Interviewer: The target is the membrane-bound lysozyme inhibitor of c-type lysozyme, from Pseudomonadota.

Target sequence: MRQMRQSRARSEGGAALLWALTLVTAGPSVAAAPWPFEGVWDCEVGTFTFTGSDYDSGEAPMPIVDIAPEGDTFTLTFEDDYQLSLAMNPDGTMTWFSPVSGDSFLCRRTP

Starting minibinder: QDVDDLSEDEVIEIFRSNPRLRHHYLLYRLMRRRQIREGIAELEAAGEATPESIRRVERRVRRRLIRRLRRTLRRLQAQ

Here is the predicted structure of the unmutated complex.
Amino acid sequence: MRQMRQSRARSEGGAALLWALTLVTAGPSVAAAPWPFEGVWDCEVGTFTFTGSDYDSGEAPMPIVDIAPEGDTFTLTFEDDYQLSLAMNPDGTMTWFSPVSGDSFLCRRTP
Amino acid sequence: QDVDDLSEDEVIEIFRSNPRLRHHYLLYRLMRRRQIREGIAELEAAGEATPESIRRVERRVRRRLIRRLRRTLRRLQAQ
Repeated sequence: MRQMRQSRARSEGGAALLWALTLVTAGPSVAAAPWPFEGVWDCEVGTFTFTGSDYDSGEAPMPIVDIAPEGDTFTLTFEDDYQLSLAMNPDGTMTWFSPVSGDSFLCRRTP
Repeated sequence: QDVDDLSEDEVIEIFRSNPRLRHHYLLYRLMRRRQIREGIAELEAAGEATPESIRRVERRVRRRLIRRLRRTLRRLQAQ
């Protein structure tokens, strides 16, 4: 279930000197920018909230175990292998689609 | 096994009880609540809201959404 494409930082390198500088791991802190789909969205049937780690459709959060970006579309995978496809539209809306159910909703970001 | 032979309650129970289908059940409940609310609002705007007309909206919405759940179940069984 865990799809690992997480970049694994290397933690040790030779001793020396190039401390900090060898850190290809230079910091995942660059992930300070949120994913484009993060936010609170009005999705026709309800309010759906996305963070970098959870999807909440109004009853309970579902942890996101993998995010696979492809252009402006993001495929989210959850612990039970459920999947969503989130496509960011040029007008600032987002298309929510489940390949599992075939349901699709147009979402508008709430203020 | 045949999805078409399942009663409406049997379809609902399959989605409610199986953890891998729980999100489909949640969406069904959300769509049902919204579509019933919209149908009642339409009745009220037309001056036609009665206990009977509201029950008809509820039945119609439930049947429509159960058909969607059957389609999902058929699709999942074909995988």

Designer: No binder here has been made or tested; all structures and binding effects are predictions.

Interviewer: Would the binder edits Y28→R and L30→N be expected to raise or lower binding?

Designer: Neither, most likely. The model cannot place the binder reliably before or after these second-helix edits, so the starting design remains the template.

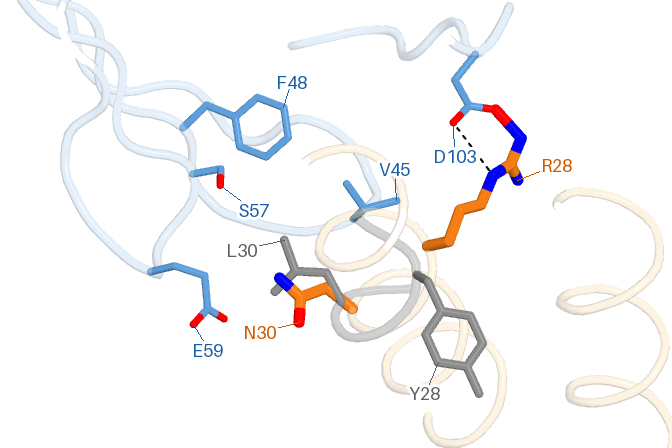
Y28→R and L30→N near target V45, F48 and E59, with old side chains gray, new ones orange and target residues blue. Throughout, dashed lines are the polar contacts of just the one model drawn; the text counts only contacts that most of the models share.

Interviewer: Do R68→Y and R75→L weaken or strengthen the modelled association?

Designer: They weaken it, in the prediction. The third helix loses two positive charges, but there is no dependable pose to explain the loss.

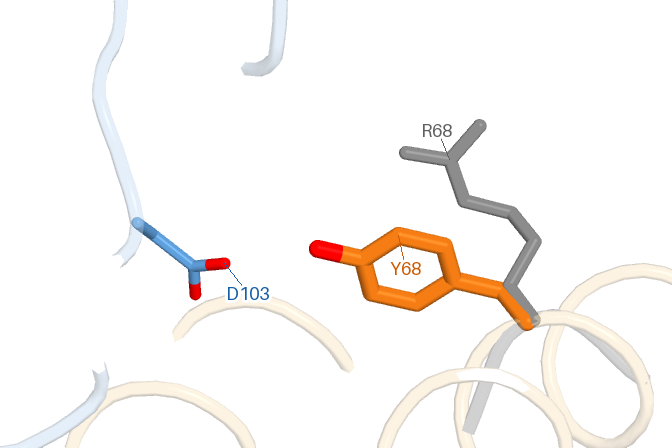
R68→Y near target D103, with the old binder laid onto the new pose.

Interviewer: Are L27→F and R68→M expected to make a weaker binder?

Designer: Yes, a weaker one is predicted. The second helix gains a ring and the third loses a charge, with the docking still uncertain.

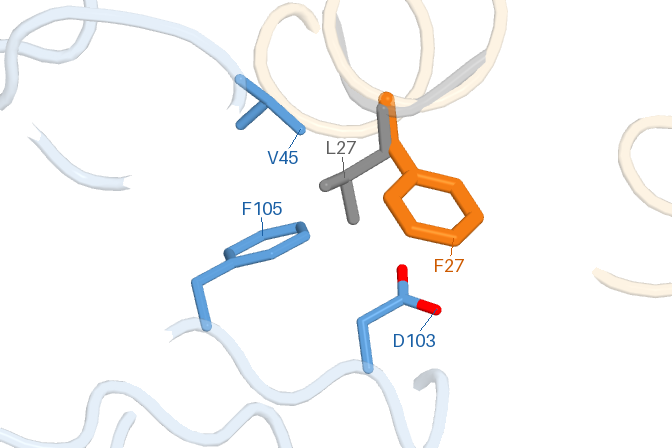
L27→F near target V45, D103 and F105, with the old binder overlaid on the new pose.

Interviewer: Is the candidate with L26→I and L27→F predicted to be an improvement?

Designer: No, a step backward. Both second-helix positions stay hydrophobic, and reshaping them yields no settled interface.

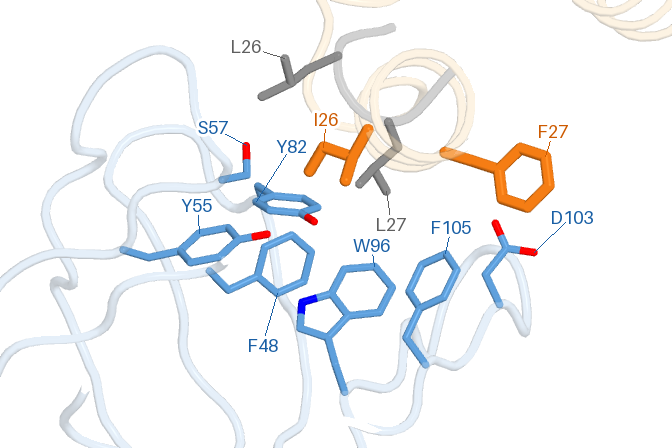
L26→I and L27→F near target F48, S57, W96 and F105.

Interviewer: Would R68→N and L76→K be predicted to raise or lower binding?

Designer: Lower it, most likely. Both lie in the third helix, and neither version docks clearly enough to show why.

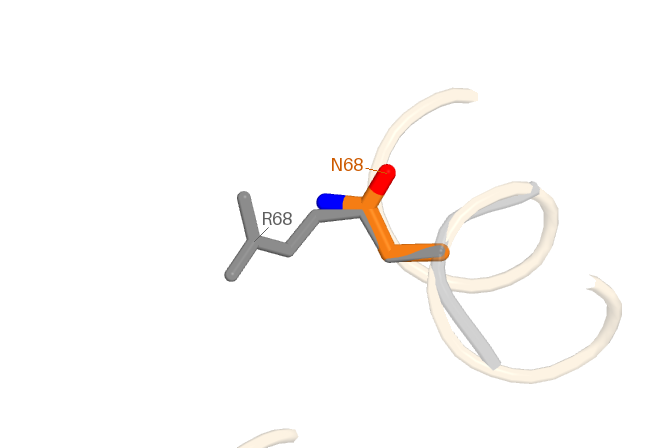
R68→N, with the old binder laid onto the new pose and no target residue close enough to draw.

Interviewer: Do L27→Y and R34→M weaken or strengthen the computed association?

Designer: The model says they weaken it. An aromatic ring and an uncharged side chain on the second helix leave the placement unresolved.

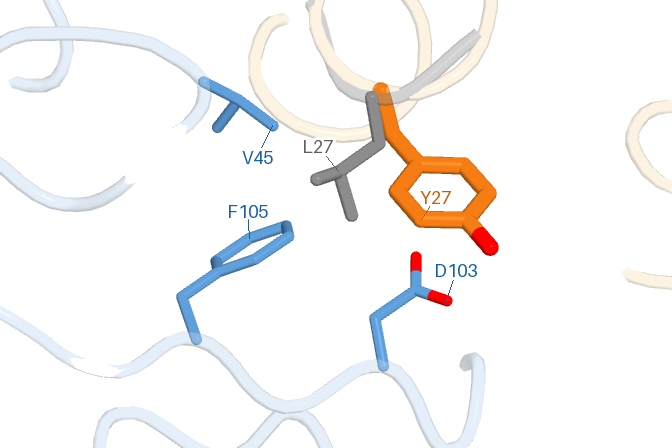
L27→Y near target V45, D103 and F105, with the old binder overlaid on the new pose.

Interviewer: Is the binder expected to be weaker with H24→Y and R34→G?

Designer: Yes, predicted weaker. Glycine may loosen the second helix, but no trustworthy contacts tell us which edit matters.

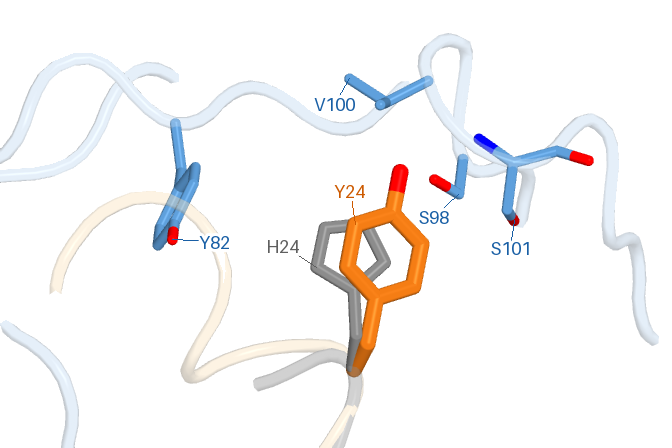
H24→Y near target Y82, S98, V100 and S101.

Interviewer: Are R20→F and M31→E predicted to improve on the template?

Designer: No, they set it back. The second helix loses a positive charge and gains a negative one, again without a credible pose.

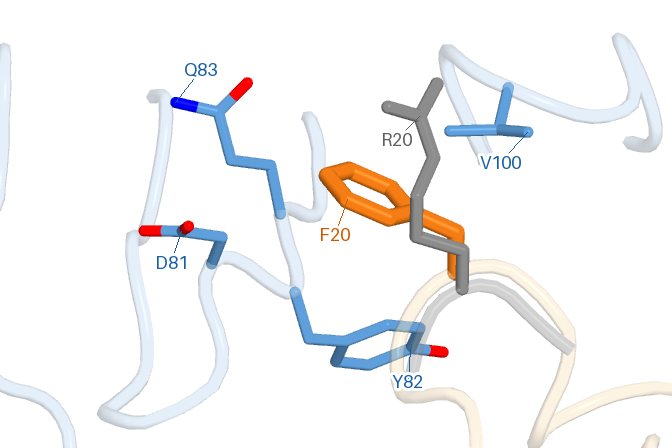
R20→F near target D81, Y82, Q83 and V100, with the old binder laid onto the new pose.

Interviewer: Would L27→G and R34→S be expected to raise or lower binding?

Designer: Lower it, most likely. Smaller side chains offer less packing surface and these favor a helix less, though the uncertain docking leaves that a guess.

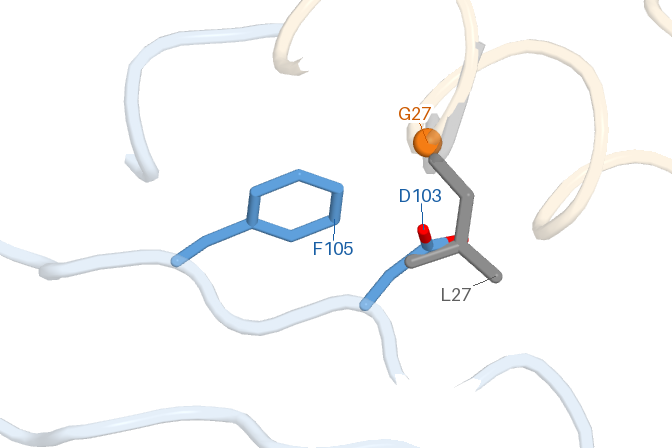
L27→G near target D103 and F105, with the old binder overlaid on the new pose.

Interviewer: Do H24→L and L26→H weaken or strengthen the modelled association?

Designer: They greatly strengthen it in the prediction, and the binder now has a defined pose. On its second helix, L24 rests against the target's strand residue Y82. Binder H26 lies along the target's S57, G58 and E59 loop and hydrogen-bonds to the S57 backbone. Plausibly leucine suits the aromatic surface and histidine the polar loop, though their contributions cannot be separated. This becomes the template.

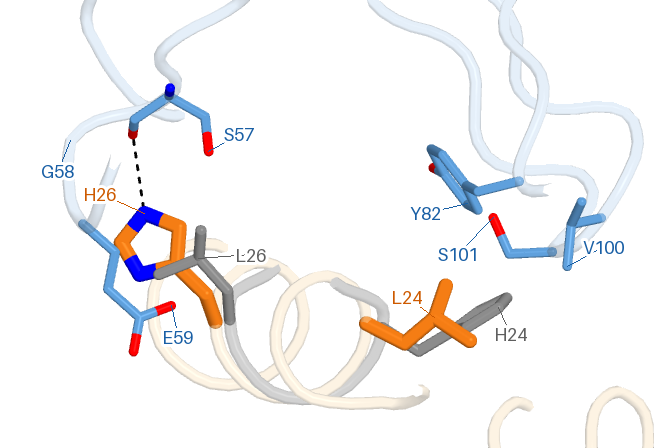
H24→L and L26→H near target S57, G58, E59 and Y82.

Interviewer: Are M31→I and L76→H expected to make a weaker binder?

Designer: Yes, much weaker, by prediction. Binder M31 lies against target D103 and F105, whereas isoleucine keeps F105 and trades D103 for V45. On the third helix, L76 only grazes target V100, and histidine makes no lasting contact. Flexible methionine may fit better than branched isoleucine, but either edit could be responsible.

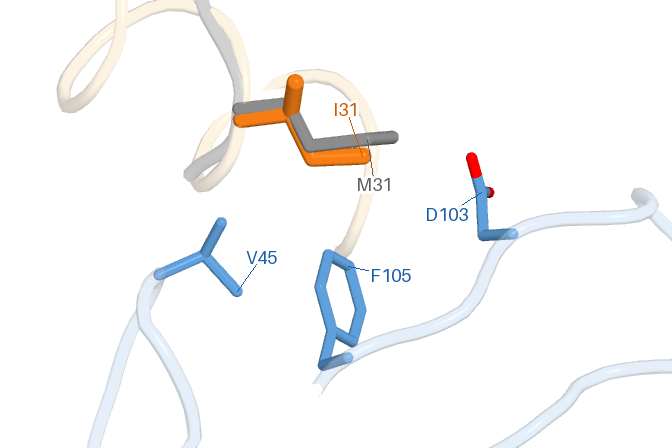
M31→I near target V45, D103 and F105.

Interviewer: Is the candidate with I12→E and Y28→F predicted to be an improvement?

Designer: Yes, and it becomes the template. Neither position, in the first and second helices respectively, touches the target consistently before or after, so contacts do not explain the gain.

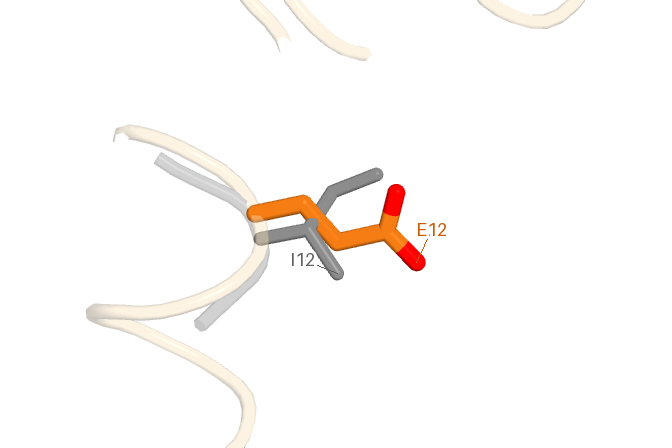
I12→E, with no target residue near enough to draw.

Interviewer: Would L24→H and R34→K be predicted to raise or lower binding?

Designer: Lower it, most likely. Binder H24 still meets target Y82 and adds hydrogen bonds to it and S98. K34, like the arginine, bonds to the target's E44 backbone and touches E44 and V45. Elsewhere, binder T72 and R75 gain contact with target S101, while binder R22 loses target E59. Perhaps the new bonds fail to repay the cost of stripping water from histidine. The template keeps leucine.

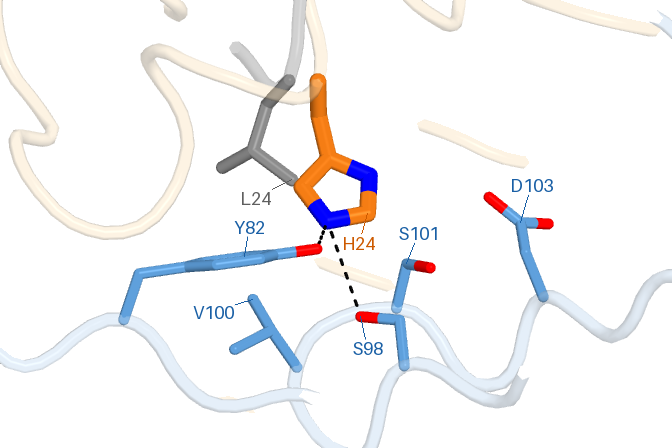
L24→H near target Y82, S98 and V100.

Interviewer: Do L27→I and R34→A weaken or strengthen the computed association?

Designer: They are predicted to strengthen it, and both join the template. Binder L27 touches only target W96, while isoleucine reaches F48, W96 and F105, all aromatic strand residues. Binder A34 gives up arginine's contact and backbone hydrogen bond with target E44 but still touches V45. Fuller hydrophobic packing may outweigh the lost bond, although neither edit appears alone.

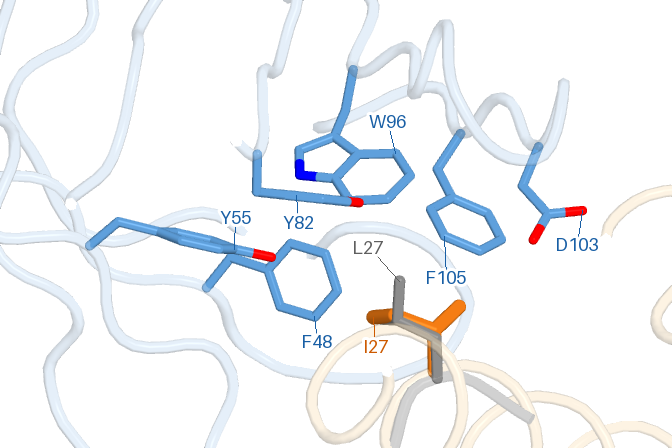
L27→I near target F48, W96 and F105.

Interviewer: Is the binder predicted to be weaker with H26→F and T72→V?

Designer: Yes, it is expected to be. Binder F26 covers the same target loop, S57 to E59, but cannot make histidine's hydrogen bonds to the S57 backbone and side chain. On the third helix, V72 sits against target S101, where threonine only brushes V100 and S101. The lost bonds are a plausible cause, and the template stays.

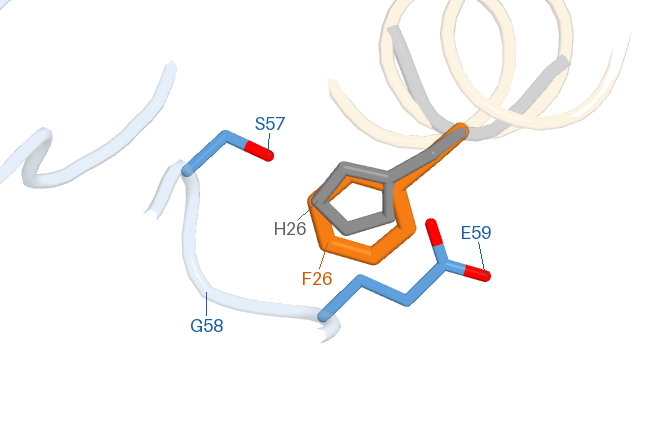
H26→F near target S57, G58 and E59.

Interviewer: Are L24→F and M31→G predicted to improve on the template?

Designer: No, they are a large step backward, and the model no longer places the binder reliably. In the template, L24 touches target Y82 and V100, and M31 touches target D103 and F105. Phenylalanine may crowd its site, while glycine removes a side chain and may destabilize the helix.

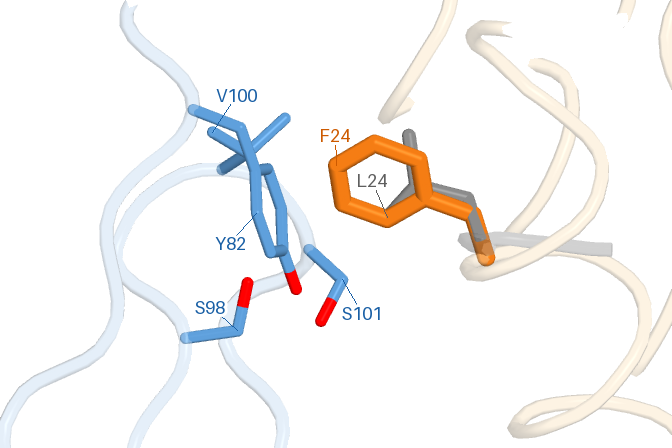
L24→F near target Y82, S98, V100 and S101.

Interviewer: Which design is best overall?

Designer: The one carrying I12→E, H24→L, L26→H, L27→I, Y28→F and R34→A. It has a well-defined modelled interface and is predicted to bind far better than the start.

Final sequence: QDVDDLSEDEVEEIFRSNPRLRHLYHIFRLMRRAQIREGIAELEAAGEATPESIRRVERRVRRRLIRRLRRTLRRLQAQ

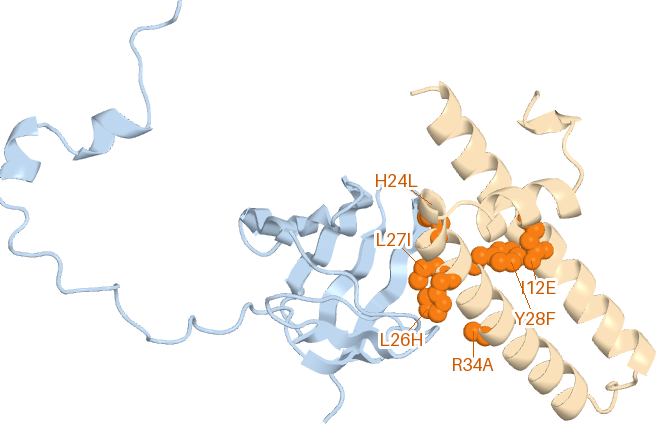
The final complex, with the target pale blue, the binder pale orange and side chains that differ from the start as orange spheres.

Interviewer: What does this target want from a binder?

Designer: The predictions favor a helix with a hydrophobic face and polar edges. Binder I27 meets target F48, W96 and F105, and L24 meets Y82 and V100. Binder L30 covers target V45 and F48, M31 covers D103 and F105, and a small alanine at 34 suffices beside V45.

At the edges, binder H26 hydrogen-bonds to target S57, and H23 to Y55 and Y82. Binder R22 rests on target E59, and R29 forms a salt bridge with it. From the third helix, R68 pairs with target D103, and R75 bonds to the backbone of V100 and S101.

The predictions argue against histidine or larger rings at binder position 24, rings or glycine at 27, losing hydrogen bonding at 26, and replacing M31 or R68. All these edits come in pairs, and several lack a reliable pose, so each warning is tentative.